Side-chain swaps in a nanobody against a DUF3846 protein

The nanobody covered a partly helical surface of a DUF3846 domain-containing protein from Micrococcaceae, where nonpolar and aromatic side chains lay beside loops bearing charged ones. All structures and binding effects here were computed, and none was measured.

Target sequence: MQAAIIPADRTQPIRFEEITPDLETLQSLAGGDIQLVGLRPYSMNMYLNENGKLEALPANPRATVLCHWSEAIRADDFICGDAIILGPIDDDGEETGLRDVQVDWLRRFEAENSAPAATEQQ

Starting nanobody: EVQLVESGGGLVQPGRSLTLSCAASGFTVDDYFMGWYRQAPGKQRELVAAIDGSFTKYADSVKGRFTISRDNAKNSIYLQMNSLRPEDTALYYCAALDTEGKGFTYWGQGTQVTVSS

Structure prediction before any mutation:
């Protein structure tokens, strides 16, 4: 299923990969035991290392912004380490992949705010 | 010994503009994830705009109306707020995330923006 990977290294782009969302794969991508954070306004879920701060993993500014916009964490809290984005859990409790609308949104999220949009692109 | 000092808040009518300023000391603004957050009474503090290196991000509620910018010579960040609405009324905070230390979000004391119809 389609996932997005948001590296903590801000010089690395958000990448989109087909994954099998089993525990071993998610733990490997996150670099340890995982926690889930819901990005409810966007119909997405974020997986990350549950011990990221204790392990001194680097802060992830892009993941932090998404969590703050979703009100999924306190404004004085932040995300550490690489983040994995999937779709919502379905009615049967199964993982779902990102749909095209969510992928397009994440691509715009990464690119859209490189310059003020209102003055030069209208 | 990081310090962040906000200024530029005030009382304005809907549709008007304000510019908020945040002067930083104890670090270089170009090196940090920085942002403007706001807190309305009875609500949680929410991210309005962020700047990190060459990237800027905006909450959907302010996109197209607000612009975050950085002036490295003054070691400051700014929030230009255009087309202000009553729902923009809040205490606005400047914040810096120490990405090297993996430590703490540092906060200013806040500046009040009130948009009154």
């Amino acid at each position: 299923m389609q996932a997005a990977i948001i590296p903590a290294d801000r010089t690395q782009p958000i990448r989109f990969e087909e994954i099998t969302p089993d525990l071993e794969t998610l733990q490997s991508l996150a670099g340890g035991d995982i926690q889930l954070v819901g990005l409810r306004p966007y119909s997405m879920n974020m997986y990350l290392n549950e011990n990221g701060k204790l392990e001194a993993l680097p802060a992830n500014p892009r993941a932090t912004v998404l969590c703050h916009w979703s009100e999924a964490i306190r404004a004085d809290d932040f995300i550490c380490g690489d983040a994995i984005i999937l779709g919502p859990i379905d009615d049967d409790g199964e993982e779902t992949g990102l749909r095209d609308v969510q992928v397009d949104w994440l691509r715009r999220f990464e690119a859209e705010n490189s310059a003020p949009a209102a003055t030069e692109q209208q | 010994e990081v310090q962040l000092v906000e200024s530029g808040g005030g009382l304005v009518q809907p549709g008007r503009s304000l510019t908020l300023s945040c002067a930083a000391s104890g670090f270089t603004v170009d090196d940090y994830f920085m942002g403007w957050y706001r807190q309305a009474p009875g609500k949680q503090r929410e991210l309005v705009a962020a700047i990190d290196g060459s990237f800027t991000k905006y909450a959907d509620s302010v996109k197209g109306r607000f612009t975050i910018s950085r002036d490295n010579a003054k070691n400051s960040i700014y929030l230009q707020m255009n087309s202000l609405r009553p729902e923009d009324t809040a205490l606005y905070y400047c914040a810096a995330l120490d990405t090297e230390g993996k430590g703490f979000t540092y906060w200013g004391q806040g500046t009040q923006v009130t948009v009154s119809s």

Numbering runs sequentially along each chain, with no antibody scheme. Every swap was made in the nanobody, in its framework or its binding loops (CDR1 to CDR3). Each trial began from the best design so far, the incumbent, which stayed in place unless a variant beat it.

Trial 1 was K57I/T105K. In CDR2, K57 lay against target W69 and F109 and hydrogen-bonded to the latter's backbone; in CDR3, T105 grazed target D76 and F78. Per the model, the pair probably lowered affinity. No reliable pose emerged, leaving the cause unclear.

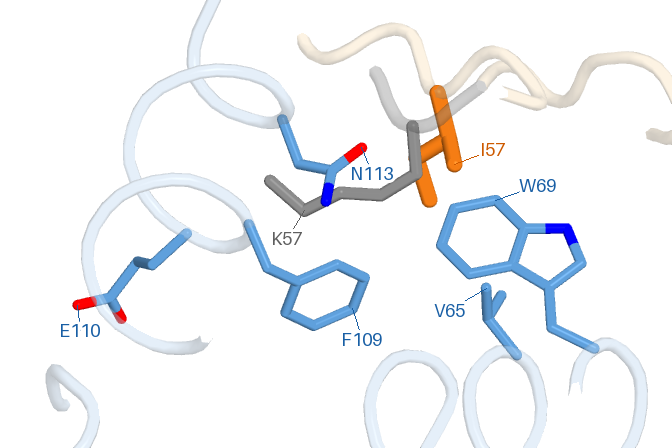
K57I near target W69 and F109, with the old side chain gray, the new one orange and target residues blue. In every panel, a dashed line is a polar contact in that particular model; some don't hold up in repeat predictions, and the text doesn't count them.

Trial 2, Y58R/T105R, changed T105 and a CDR2 tyrosine resting on target N113. Predicted binding was about unchanged. R58 only skimmed the target, while R105 settled against target D76, so a favorable charge pairing may have offset lost packing.

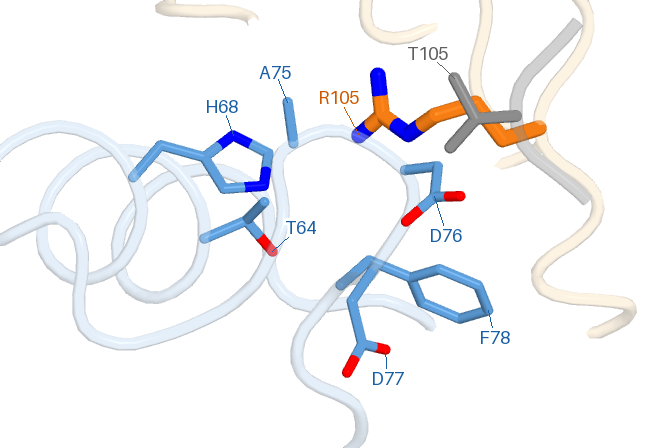
T105R beside target D76 and F78.

Trial 3 was D52E/F55L/K102Y. In CDR2, D52 formed a salt bridge with target R10, which F55 brushed; K102 in CDR3 had no steady partner. Modelled recognition was poorer than the incumbent's. The variant could not be placed confidently, but glutamate's extra length may have suited the bridge badly.

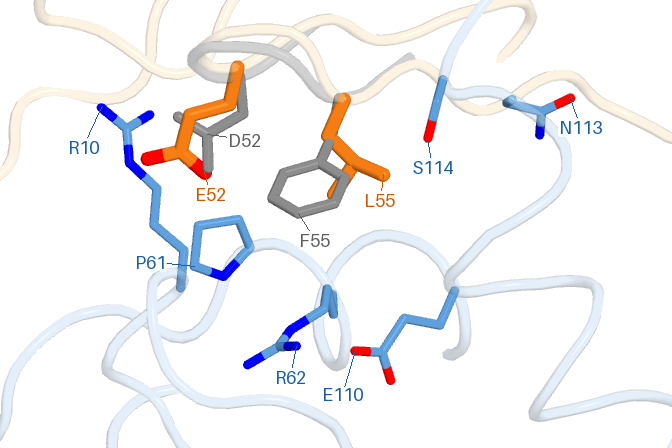
F55L and D52E laid onto the incumbent's pose, near target R10 and P61.

Trial 4, K57D/L97W, replaced the lysine on target W69 and F109 and a CDR3 leucine on target F78. It produced weaker predicted binding, with no dependable pose. An acid among aromatic rings or an oversized tryptophan could have been responsible.

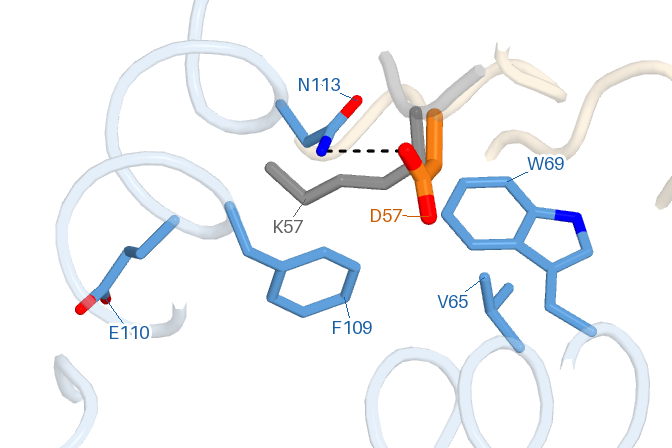
K57D with target V65, W69 and F109.

Trial 5, G53S/K57E, changed the same lysine and a CDR2 glycine that just reached target R10. The model indicated that affinity probably fell. It offered no trustworthy structure, though an acid at binder position 57 was again a plausible mismatch.

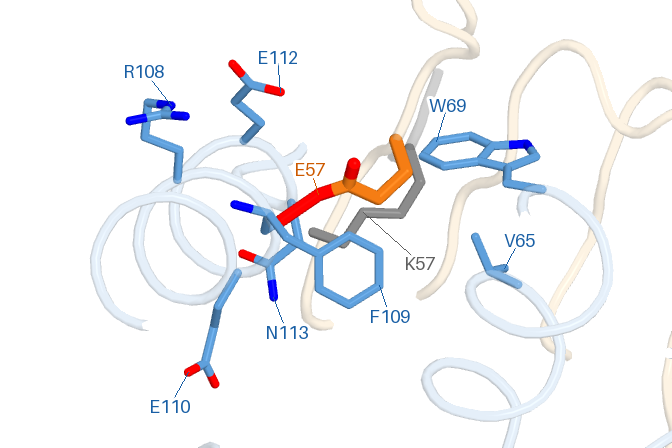
K57E near target W69, F109 and E112.

Trial 6 was S54D/K57F. In CDR2, S54 lightly touched target S114, and K57 still lay on target W69 and F109. Predicted binding improved greatly, and this variant became the incumbent. In a shifted pose, F57 nestled against target R62, V65, F109 and N113, while D54 stayed peripheral. Binder D52 lost its salt bridge and T56 a backbone hydrogen bond. Burying a ring on this largely nonpolar patch likely outweighed those losses, although neither swap was tested alone.

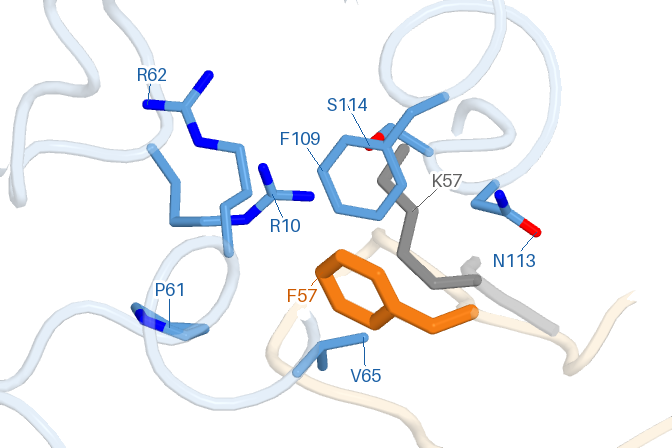
K57F among target R62, V65, F109 and N113.

Trial 7, F57V/D98I, replaced that ring and a CDR3 aspartate grazing target F78. Computed recognition was poorer than the incumbent's. The pose moved, and V57 reached target V65, W69 and N113 but not R62 or F109; I98 found no steady contact. Valine was probably too small to span the patch.

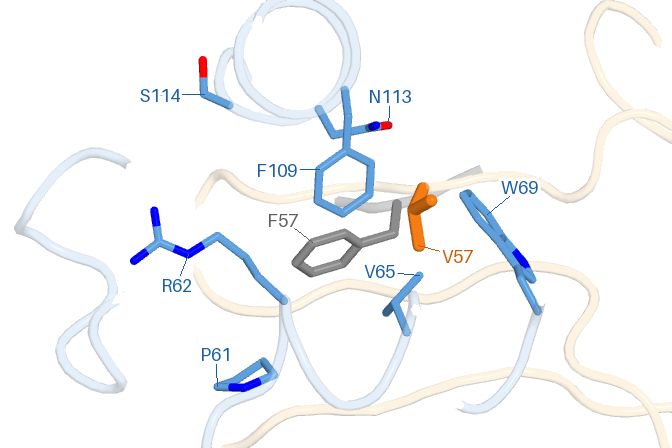
F57V with target V65, W69 and F109.

Trial 8, F57L/D98P/K102Y, altered the same two positions plus the unengaged K102. The result was weaker predicted binding. In a shifted pose, binder L57 kept most of the ring's partners but missed target R62, P98 met target F78, and Y102 brushed target K53. The D52 bridge returned, and binder T99 traded packing for a backbone hydrogen bond. These mixed changes gave no clear explanation, though leucine may have filled the patch less well.

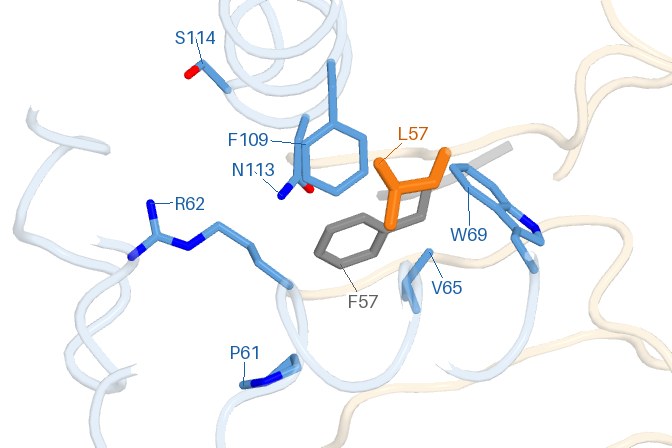
F57L near target R62, V65 and F109.

Trial 9 was V29I/F55L. V29 in CDR1 made no lasting contact, and F55 leaned on target R10. Per the model, affinity probably stayed about the same, so neither swap was kept. I29 remained unengaged, L55 still met target R10, and the D52 bridge re-formed without evident benefit. Binder position 55 apparently did not need a ring.

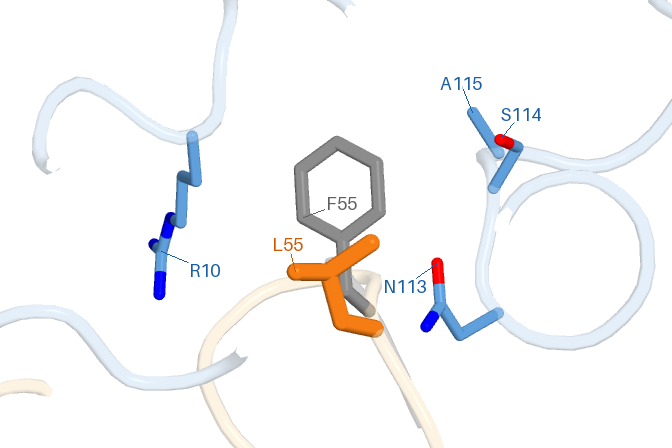
F55L beside target R10 and N113.

Trial 10 was D54Q/F55L/E100R. D54 skimmed target A115 and P116, F55 lay on target R10, and E100 in CDR3 had no stable partner. Predicted binding improved, and all three swaps were carried forward. L55 touched target R10 and R62, and the D52 bridge returned, but neither Q54 nor R100 held a contact. Since F55L and the restored bridge had also appeared in the previous tie, the contacts explained little. Shedding negative charge against an acidic target may have helped.

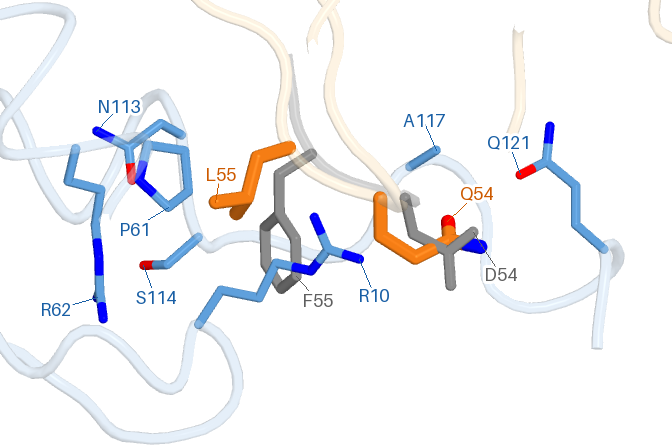
F55L and D54Q near target R10, R62 and S114.

Trial 11 was F57L/L97R/T105R. F57 now touched target R62, V65, W69, F109 and N113, L97 rested on target F78, and T105 hydrogen-bonded to the backbone of target D76. Predicted recognition was far poorer than the incumbent's, with no reliable pose. T105R had been tolerated in trial 2, which cast more suspicion on the two altered hydrophobic contacts.

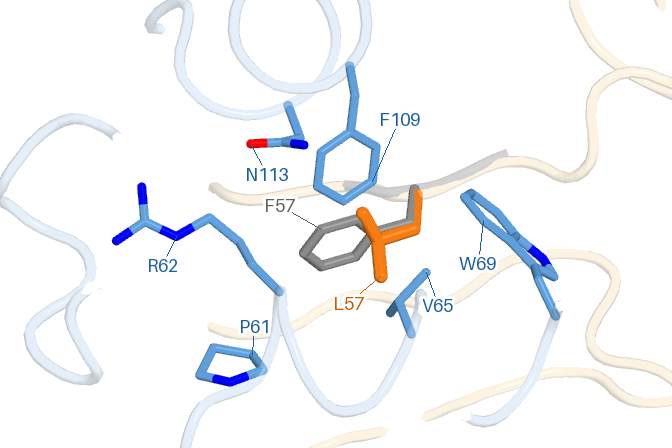
F57L laid onto the incumbent's pose, with target V65, W69 and F109.

Trial 12, D52S/G53Q, changed the aspartate bridging to target R10 and the glycine beside it. It produced much weaker computed binding. S52 retained contact with target P61 and Q53 hydrogen-bonded to target R10, but that arginine lost both the salt bridge and its packing with binder L55. A neutral hydrogen bond may have been a poor substitute, or the loop may have needed glycine's flexibility.

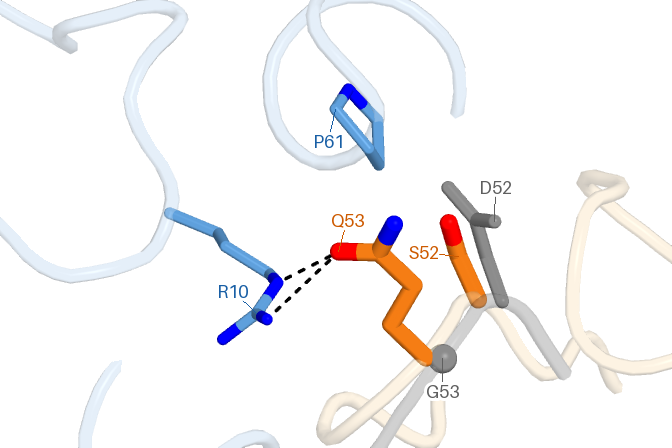
D52S and G53Q with target R10 and P61.

Trial 13, G53Q/F57S, replaced the glycine near target R10 and the ring on target V65 and F109. According to the model, affinity probably dropped sharply. No convincing pose was found. Serine could hardly have covered the ring's patch, but G53Q, shared with the previous loss, may also have contributed.

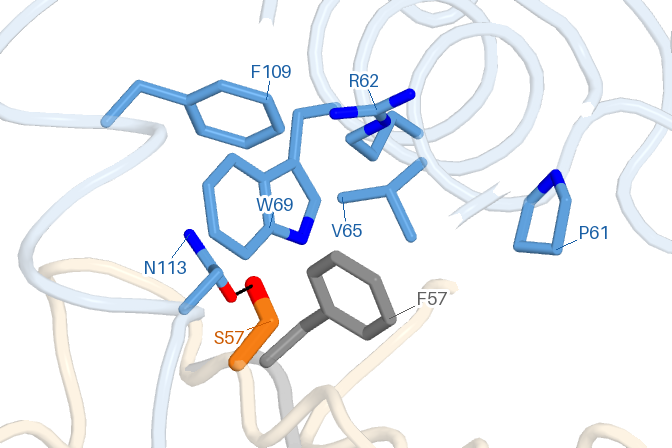
F57S near target V65, W69 and F109.

Trial 14 was F33V/L97Q. F33 in CDR1 sat against target P61 and V65, and L97 against target F78. Predicted binding was greatly reduced, and the pose was uncertain. Shrinking one hydrophobic side chain and making the other polar plausibly cost too much buried surface.

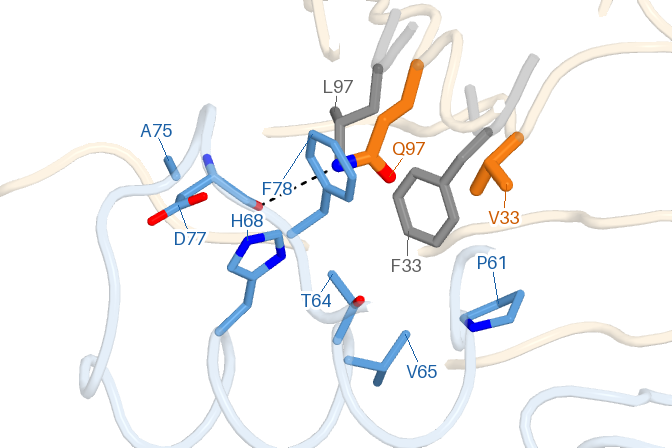
L97Q and F33V with target P61, V65 and F78.

Trial 15, F33D/D52E, changed two residues touching target P61, the second also bridging to target R10. Modelled recognition was far poorer than the incumbent's. With no dependable structure, the reason could only be inferred: a charge facing target P61 and V65 would be costly to bury, and D52E had featured in an earlier loss.

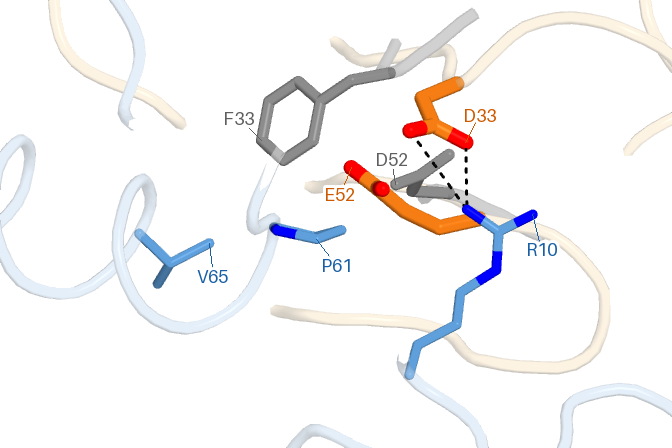
D52E and F33D near target R10, P61 and V65.

Trial 16, F57M/T105K, replaced the CDR2 ring on the nonpolar patch and the threonine bonded to target D76. It gave much weaker predicted binding. The pose shifted, and M57 held target V65, F109 and N113 but lost R62 and W69. K105 stayed against target D76 and bonded to the backbone of target A75. A flexible methionine probably could not stand in for a broad, rigid ring, although T105K was never tested alone.

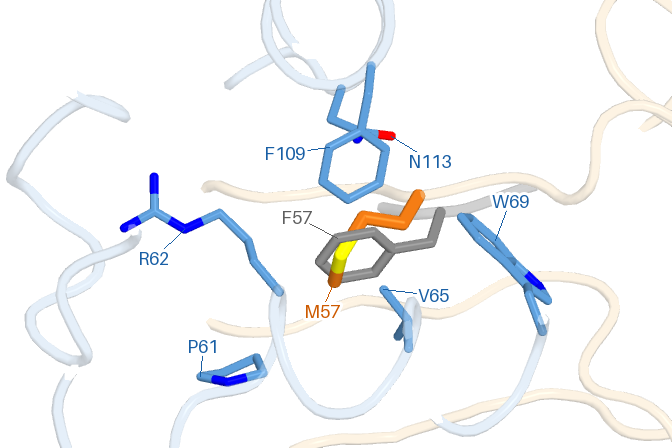
F57M among target R62, V65, W69 and F109.

Trial 17 was L55Y/T56H, both in CDR2. L55 lay against target R10 and R62, and T56 grazed target E112 and N113. Per the model, the pair probably lowered affinity. Y55 touched target R10 and S114 and bonded to the arginine's backbone, H56 remained marginal, and F57 lost contact with target W69. Bulkier neighbors may have disturbed the ring's seating.

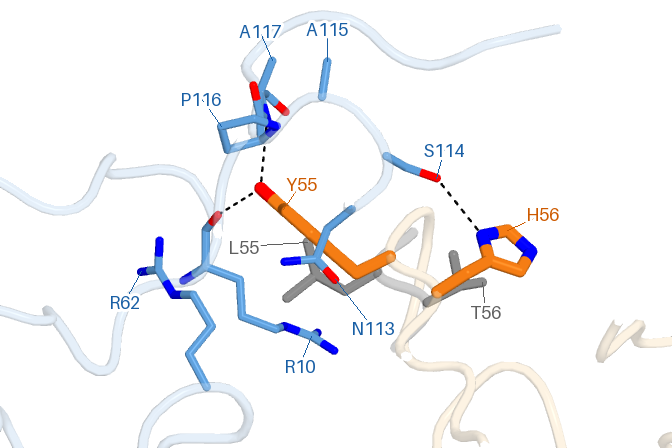
L55Y and T56H beside target R10, N113 and S114.

Trial 18 was A59L/D98A. Binder A59 in CDR2 only just reached target W69, and D98 brushed target F78. Predicted binding improved, making this variant the incumbent. L59 now pressed against target W69 and A98 against target F78. As the pose shifted, binder T99, R100 and G101 gained hydrogen bonds to the backbones of target A59, A56 and L57, respectively, while some contacts lapsed, including binder L47 with target H68 and the T105 bond to target D76. Better nonpolar cover of both rings and a reseated CDR3 likely helped, though the two swaps' shares could not be separated.

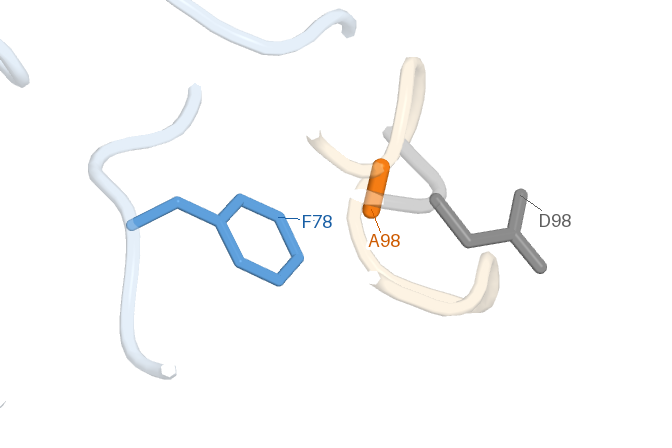
D98A beside target F78.

That variant was the best overall, with a confidently modelled interface and far better predicted binding than the start. It carried S54Q/F55L/K57F/A59L/D98A/E100R.

Final nanobody: EVQLVESGGGLVQPGRSLTLSCAASGFTVDDYFMGWYRQAPGKQRELVAAIDGQLTFYLDSVKGRFTISRDNAKNSIYLQMNSLRPEDTALYYCAALATRGKGFTYWGQGTQVTVSS

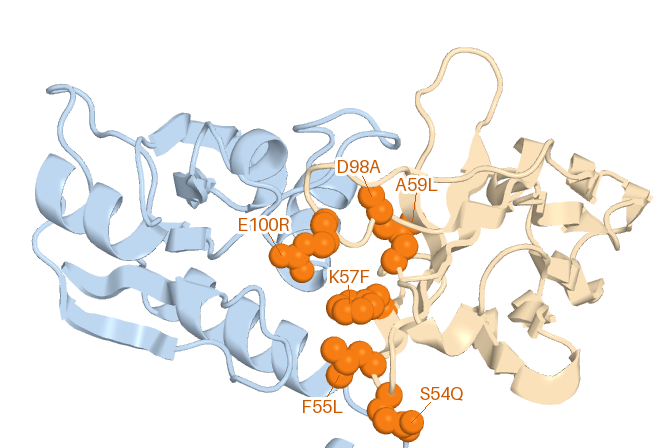
The final complex, with the target pale blue, the binder pale orange and side chains that differ from the start as orange spheres.

The predictions favor a binder that covers this target's exposed nonpolar surface. Chiefly, they favor phenylalanine at binder position 57, spanning target R62, V65, W69, F109 and N113. Around it they favor binder F33 on target P61 and V65, leucine at 59 on target W69, and alanine at 98 on target F78. Framework residues Y37, L47 and W107 extended the footprint over target H68, W69 and A75, while CDR3 hydrogen-bonded to the target's backbone. Charges fitted where they had partners, as with binder D52 at target R10 and binder K63 at target E112.

Because swaps always came in groups, the warnings for single positions are inferences. The predictions favor keeping binder D52, G53 and L97, using leucine or phenylalanine at 55, and leaving unpaired acids off 54, 98 and 100. They disfavor a smaller or charged residue at 33 and, most consistently, any of the aliphatic, polar or charged alternatives tried in place of the ring at 57.